Student: The target is tryptophan synthase subunit beta from Fructobacillus.

Target sequence: MTTTVKDYLKLLNKNYSDTVADLLMKYGPAKDDYYSETSYEAFIAGKSDELKNGDFSRYDEGLYCHHIDANRYHNLYSPDSIREDKYPFAPQERRRLVYCNLIEHAILHTQIALATNNEFGFSELTNHLLPNIQKWYIDQEQIMYHRDDKAYEVAYLSPEDANKLVLYMKAKVRE

Starting binder: MTEAEKRQLFEEFKELYGPDVTYEHFLVFLDIMQNGLPDDAEEGEDVDEFFQRLLKQSRERNQ

A model of the two together, with the target as the first chain:
């Protein structure tokens, strides 16, 4: 049941599209679109300021929902970015989403960064995901938020194993 | 990656693989991470397994 550091290293060594395919097989398809299509259209048109989330979340299982098109668009989750740049709806569709745990999420962003010379993926990886892995598994700071308990548990790695993955991801990304 | 960033990452590399590893070992490690396994990798061998084998061979030659 537990994913090992060896399993993560194999995943990290794949290209982005193969990793997405593996995670779709592991976790199954997304439960819903990221945003309601009707609310998205109204939001883009300026007819409403409310952008309604779909029922996609599996965070109660410790899983994040990753936009597969994060290799082509910045901040697909952000209503401000969506309206400012008038992003199409397609990236929000359930078939363009994939679930992942914290380690897998960092791997996806590493692969995006590597493939795009750090144009995409790098900022999220270096400013949020790697620091979170450092905090939770390497520094072992107390995790006090109940909502994060499952996310911590399902991606647990020993400090040594987490350090190896962090080193490898840093080494893969340029600059 | 800047030279300062490489030197910092090399310290993390030594923490993980031991104080006897050289900067040359580290540069090979970086090349593998950026460019993938070389042609002499064994069937089914991942990057960590390949690099551990390389280090073992290097250490045996220095005995």
């Amino acid at each position: 049941m537990t994913t090992t550091v060896k399993d993560y290293l194999k995943l990290l060594n794949k290209n982005y599209s193969d990793t997405v395919a593996d995670l779709l097989m592991k976790y199954g398809p997304a439960k819903d679109d990221y945003y309601s299509e009707t609310s998205y259209e109204a939001f883009i048109a300026g007819k409403s300021d409310e952008l309604k989330n779909g029922d996609f979340s599996r965070y109660d299982e410790g899983l994040y929902c990753h936009h597969i098109d994060a290799n082509r668009y910045h901040n697909l989750y952000s209503p401000d970015s969506i309206r400012e740049d008038k992003y199409p709806f397609a990236p929000q569709e359930r078939r363009r989403l994939v679930y992942c745990n914290l380690i897998e999420h960092a791997i996806l962003h590493t692969q995006i960064a590597l493939a795009t010379n750090n144009e995409f993926g790098f900022s999220e990886l270096t400013n949020h995901l790697l620091p979170n892995i450092q905090k939770w598994y390497i520094d072992q700071e107390q995790i006090m938020y109940h909502r994060d308990d499952k996310a911590y548990e399902v991606a647990y790695l020993s400090p040594e194993d987490a350090n190896k993955l962090v080193l490898y991801m840093k080494a893969k990304v340029r600059e | 990656m800047t030279e300062a960033e490489k030197r910092q990452l090399f310290e993390e590399f030594k923490e993980l693989y031991g104080p006897d590893v050289t900067y040359e070992h580290f540069l090979v490690f970086l090349d593998i991470m950026q460019n993938g396994l070389p042609d002499d990798a064994e069937e089914g061998e991942d990057v960590d397994e390949f690099f551990q084998r390389l280090l073992k061979q290097s250490r045996e030659r220095n005995q």

Tutor: All structures and binding outcomes here are computed predictions, and none has been measured.

Student: Consider Leu9 to Ile with Met33 to Glu in the binder. Does that raise, lower or preserve binding?

Tutor: It lowers predicted binding, so the starting design stays. Leu9, in the binder's first helix, rests against target Leu167, Lys170 and Ala171. Met33, in the second, meets target Tyr168, Ala171 and Lys172. With both replaced, the binder cannot be placed reliably on the target. A charged glutamate may suit that largely nonpolar patch poorly, but neither substitution can be blamed alone.

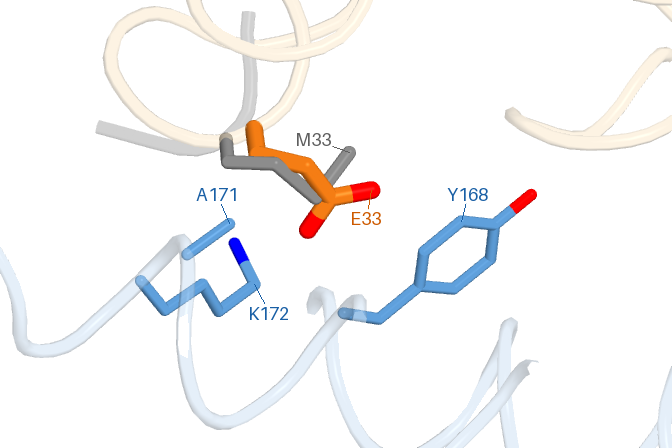
Met33 to Glu is shown with the old side chain gray, the new one orange, and target Tyr168, Ala171 and Lys172 blue. Each close-up shows one of several predicted models, with close polar atoms joined by dashes; the text goes by what most predictions agree on, which may be fewer bonds.

Student: Would the binder bind better or worse after Leu16 to Val and Val47 to Pro?

Tutor: Far better, by prediction, and both are carried forward. In the first helix, Leu16 touches target Lys164, whereas Val16 also meets Asn163 and Leu167. Position 47, in the third helix, shifts from target Tyr168 to Asn13. Binder Tyr17 gains contact with target Leu167, while Met33 loses a backbone hydrogen bond to target Lys172. The shorter valine may let the helices sit closer, and proline may steady the start of its helix, but their contributions cannot be separated.

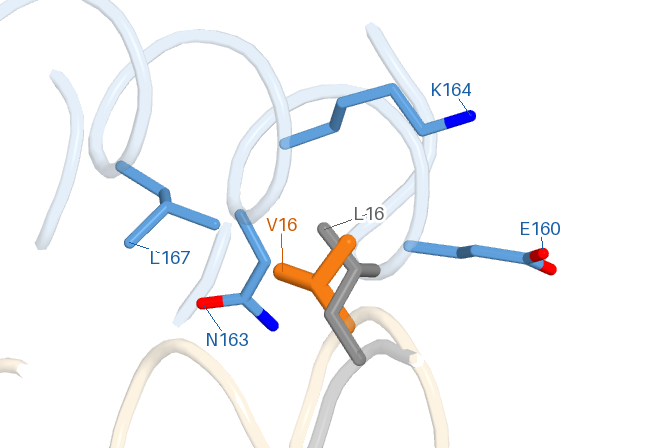
Leu16 to Val is shown with target Glu160, Asn163, Lys164 and Leu167.

Student: If we swap in Phe13 to Leu and Gln34 to Phe, does the binder hold on any differently?

Tutor: Yes, its predicted hold weakens, and neither is kept. Position 13, in the first helix, touches target Leu167 either way. In the second helix, Phe34 still lies against target Glu175 but cannot make glutamine's hydrogen bonds to the backbone of Ala171 and Glu175. Binder Leu9, Leu30 and Pro47 also lose contact with target Lys170, Ala171 and Asn13, respectively, suggesting a wider loosening that either substitution could cause.

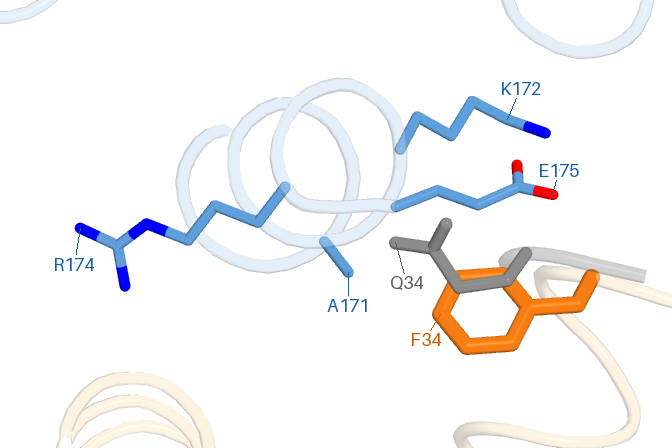
Gln34 to Phe is shown with target Ala171, Lys172, Arg174 and Glu175.

Student: Met33 to Val: good idea or bad idea for binding?

Tutor: Good idea; predicted affinity rises, making this the best design so far. Valine keeps methionine's contacts with target Tyr168, Ala171 and Lys172, although binder Asp48 loses a hydrogen bond to Tyr168. The contacts alone don't explain the gain. Perhaps a compact nonpolar side chain covers the same patch while giving up less freedom of motion than flexible methionine.

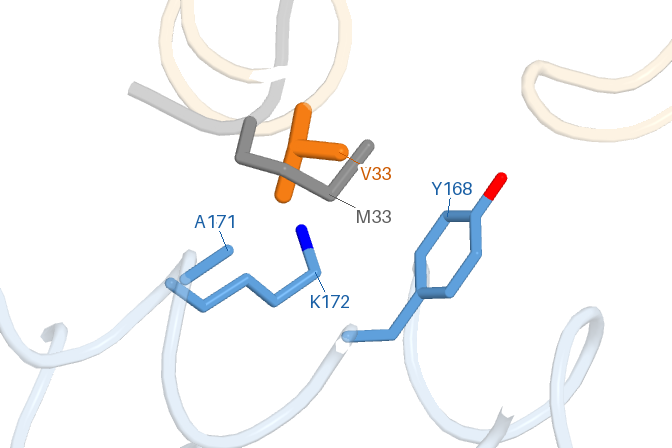
Met33 to Val is shown with target Tyr168, Ala171 and Lys172.

Student: Is Glu42 to Phe harmful or helpful to the complex?

Tutor: Very harmful in the prediction, so Glu42 stays. It sits in a binder loop, and neither side chain makes lasting contact with the target, so the interface offers no explanation. Trading a charged, water-friendly group for an aromatic ring might disturb the loop and the helices it connects.

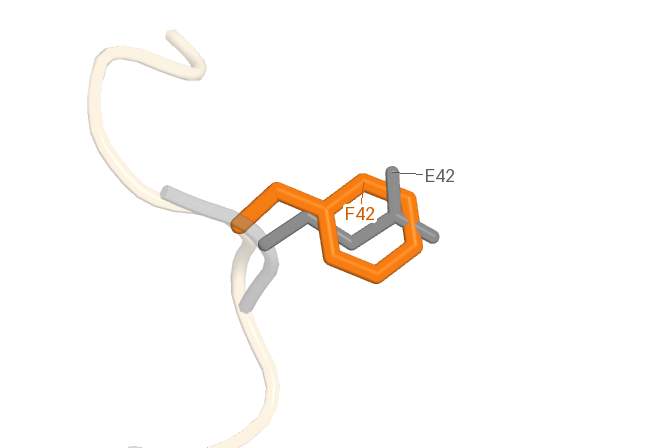
Glu42 to Phe is shown, with no target residue near enough to draw.

Student: Does the Glu12 to Gln candidate show enhanced affinity over the best design so far?

Tutor: No, predicted affinity is comparable, and it isn't adopted. Glu12, in the first helix, lies against target Lys170 and forms a salt bridge with it. Neutral glutamine instead hydrogen bonds to target Lys170 and Asn163, and binder Glu15 gains a hydrogen bond to Asn163. These bonds may offset the lost charge pairing.

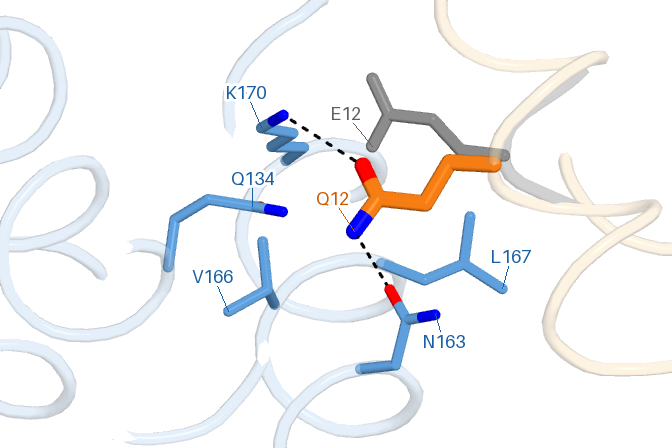
Glu12 to Gln is shown with target residues including Asn163, Leu167 and Lys170.

Student: Consider Glu15 to Gln. Does it raise, lower or preserve binding?

Tutor: It preserves predicted binding, and the design stays unchanged. Glu15, in the first helix, has no consistent partner on the target, and glutamine only grazes target Asn163. The position seems to lie at the rim, where its charge matters little.

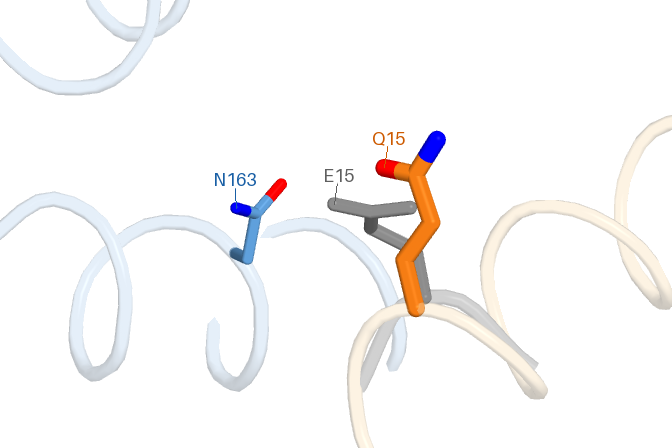
Glu15 to Gln is shown with target Asn163.

Student: Would binding be better or worse after Glu5 to Leu together with Glu42 to Phe?

Tutor: Far worse, the prediction says, and both are dropped. In the first helix, Glu5 only brushes target Arg174, while Leu5 settles against Glu175. Binder Asp48 regains its hydrogen bond to target Tyr168, and position 42 still has no stable target contact. None of that explains the decline. Since Glu42 to Phe does much the same alone, it is the likelier cause.

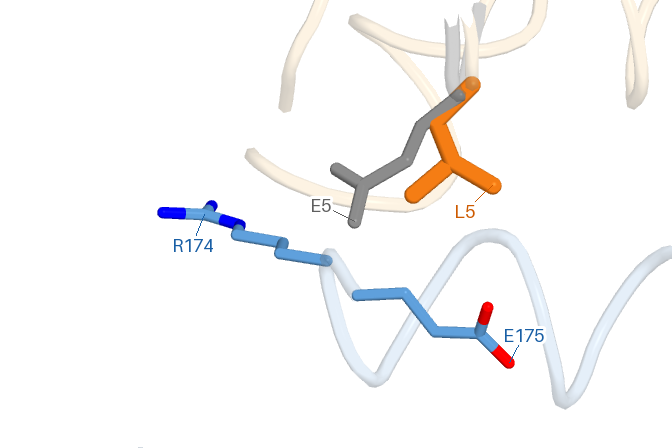
Glu5 to Leu is shown with target Arg174 and Glu175.

Student: If we swap in Val16 to Tyr, does the binder hold on any differently?

Tutor: Yes, its modelled hold is much weaker, so valine stays. Tyrosine keeps valine's contacts with target Asn163, Lys164 and Leu167 and also reaches Glu160. Elsewhere, binder Tyr17 loses its hydrogen bond to target Tyr168, and Glu12 no longer lies against target Lys170. Binder Asp48 trades its backbone hydrogen bond to Tyr168 for another bond to that residue, while Glu5 gains contact with target Glu175 and Val33 a backbone hydrogen bond to target Lys172. The bulky ring may shift the whole interface into a poorer fit despite these gains.

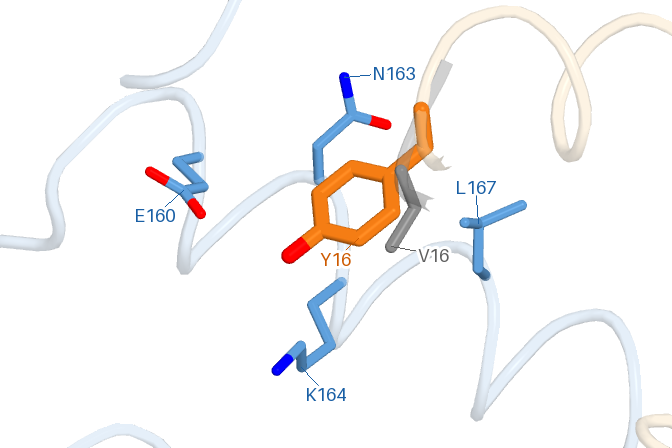
Val16 to Tyr is shown with target Glu160, Asn163, Lys164 and Leu167.

Student: Glu12 to Gln plus Glu15 to Gln: good idea or bad idea?

Tutor: Neither, really. Predicted binding holds steady, and both glutamates stay. Gln12 replaces the salt bridge to target Lys170 with hydrogen bonds to Lys170 and Asn163, and touches Leu167. Position 15, previously without a regular partner, also hydrogen bonds to target Asn163. Neutral polar groups appear able to stand in for charges along this edge.

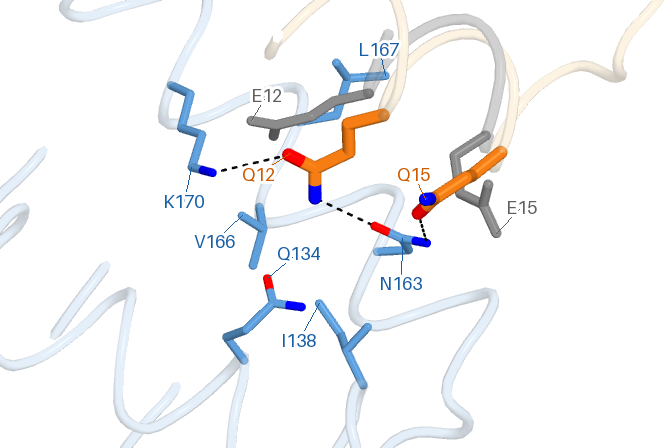
Glu12 to Gln and Glu15 to Gln are shown with target residues including Asn163, Leu167 and Lys170.

Student: Is Leu9 to Met with Phe29 to Leu harmful or helpful?

Tutor: Very harmful to predicted binding, so neither is retained. Met9 keeps leucine's contacts with target Leu167, Lys170 and Ala171. Phe29, in the second helix, spans target Leu167, Tyr168 and Ala171, but Leu29 reaches only Tyr168. Binder Glu12 and Tyr17 also lose their packing against target Lys170 and Leu167, respectively. Removing the broad ring plausibly leaves a gap in the nonpolar center, though methionine may share the blame.

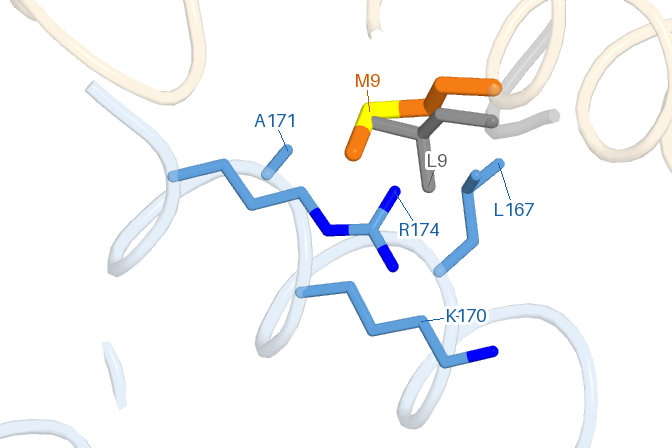
Leu9 to Met is shown with target Leu167, Lys170, Ala171 and Arg174.

Student: Does the Gln34 to Lys candidate show enhanced affinity over the best design so far?

Tutor: No, computed affinity is comparable, and Gln34 remains. Glutamine hydrogen bonds to the backbone of target Ala171, whereas lysine merely skims Glu175. That bond therefore looks dispensable, which cautions against blaming its loss for the earlier result with Phe13 to Leu and Gln34 to Phe.

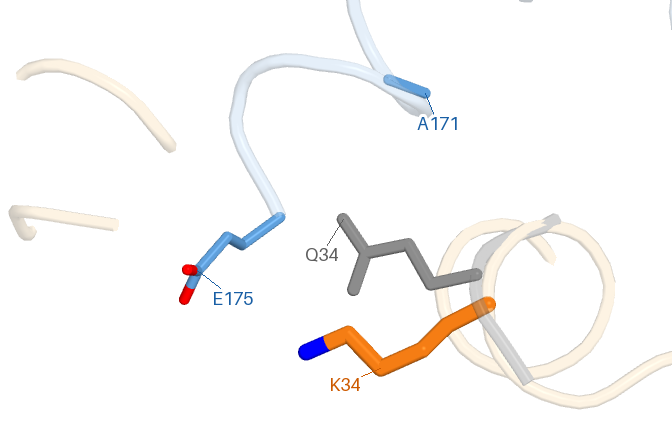
Gln34 to Lys is shown with target Ala171 and Glu175.

Student: Consider Glu12 to Asp. Does binding rise, fall or stay level?

Tutor: It is expected to stay level, so Glu12 is kept. The shorter aspartate no longer rests along target Lys170 but still forms the salt bridge. Together with the glutamine results, this suggests that a polar link to that lysine serves about equally well in several forms.

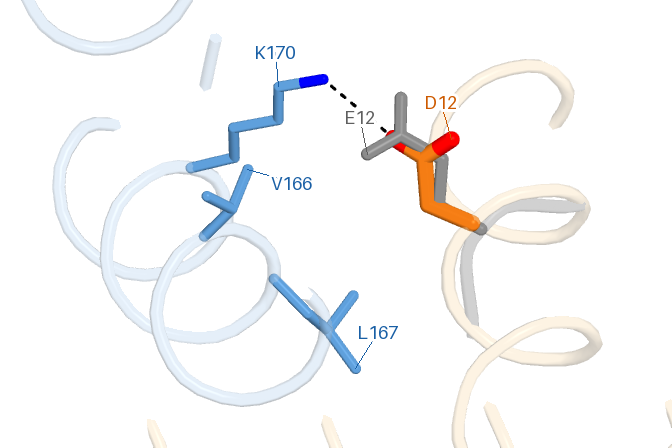
Glu12 to Asp is shown with target Val166, Leu167 and Lys170.

Student: Would the binder bind better or worse after Val16 to Ser?

Tutor: Far worse, as modelled, and valine stays. Serine hydrogen bonds to target Asn163 but gives up valine's packing against Asn163, Lys164 and Leu167. Binder Phe29 also loses touch with target Ala171. With small, polar serine and large tyrosine both faring badly, this site seems to need a nonpolar group of modest size.

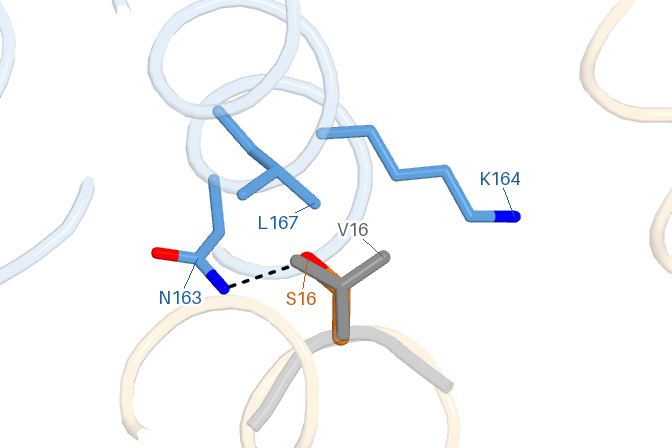
Val16 to Ser is shown with target Asn163, Lys164 and Leu167.

Student: If we swap in Phe51 to Met, does the binder hold on any differently?

Tutor: Yes, it is predicted to hold on better, and this becomes the best design so far. Phe51, in the third helix, has no persistent target contact, and methionine only just reaches target Tyr168. So faint a contact hardly explains the gain. The flexible side chain might help the binder's own helices settle into a more suitable arrangement.

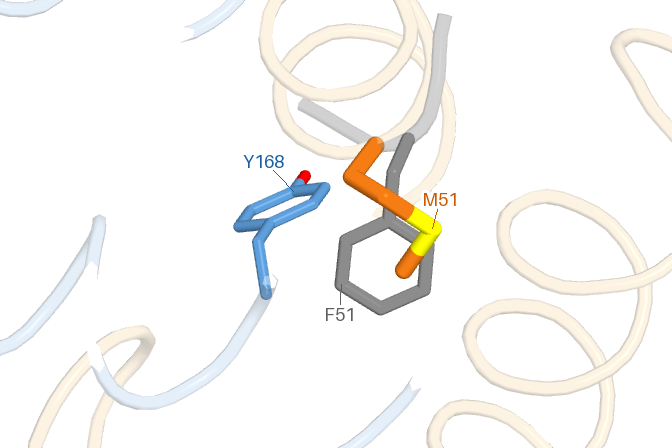
Phe51 to Met is shown with target Tyr168.

Student: Glu12 to Gln, now with Met51 in place: good idea or bad idea?

Tutor: Neither; predicted binding is about the same, and Glu12 stays. Glutamine again exchanges the salt bridge for hydrogen bonds to target Asn163 and Lys170, and it touches Leu167, while binder Glu15 hydrogen bonds to Asn163. The trade appears even in this setting too.

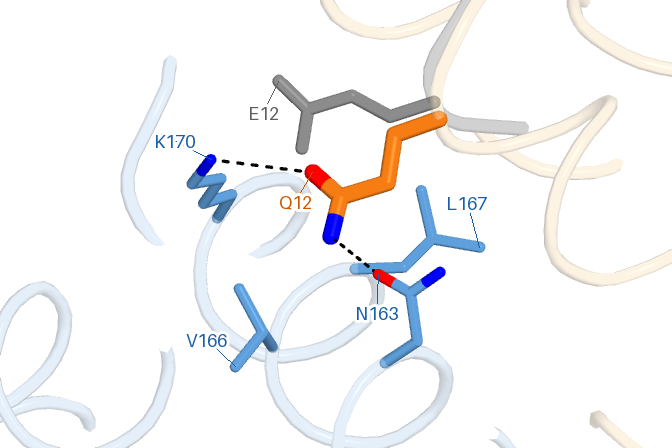
Glu12 to Gln is shown with target Asn163, Val166, Leu167 and Lys170.

Student: Which design comes out best overall?

Tutor: The one carrying Leu16 to Val, Met33 to Val, Val47 to Pro and Phe51 to Met. It is predicted to bind far better than the start, with a confidently modelled interface.

Final binder: MTEAEKRQLFEEFKEVYGPDVTYEHFLVFLDIVQNGLPDDAEEGEDPDEFMQRLLKQSRERNQ

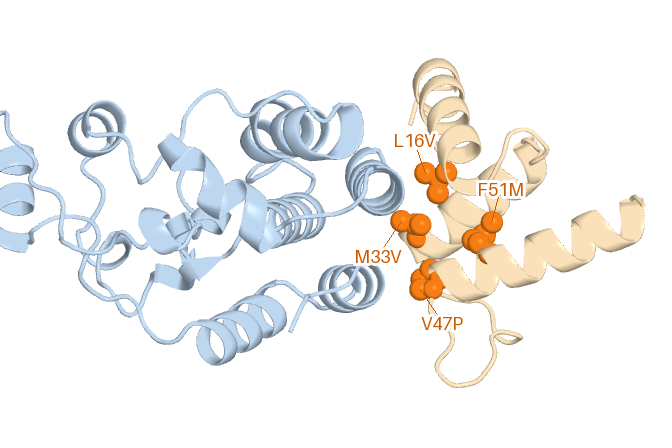
The final complex is shown with the target pale blue, the binder pale orange and the side chains that differ from the start as orange spheres.

Student: So what does this target want from a binder?

Tutor: The predictions favor a close nonpolar fit around target Leu167, Tyr168 and Ala171, supplied by binder Leu9, Phe13, Val16, Tyr17, Phe29, Val33 and Pro47, with Tyr17 also hydrogen bonding to Tyr168. They favor compact valine at 16 and 33, and methionine over phenylalanine at 51. The case for Leu9, Phe13, Phe29 and Pro47 is less certain, since it rests on paired substitutions.

Around that center, acidic binder residues meet target lysines: Glu12 pairs with Lys170, Asp48 with Lys164, and Asp46 and Glu49 with Lys6. Of these, only position 12 is varied, and it accepts aspartate or glutamine. Binder positions 15 and 34 also tolerate the polar replacements tried.

The predictions argue against a bulky or small polar residue at 16, against phenylalanine at loop position 42 and, more tentatively, against glutamate at 33 or losing the ring at 29.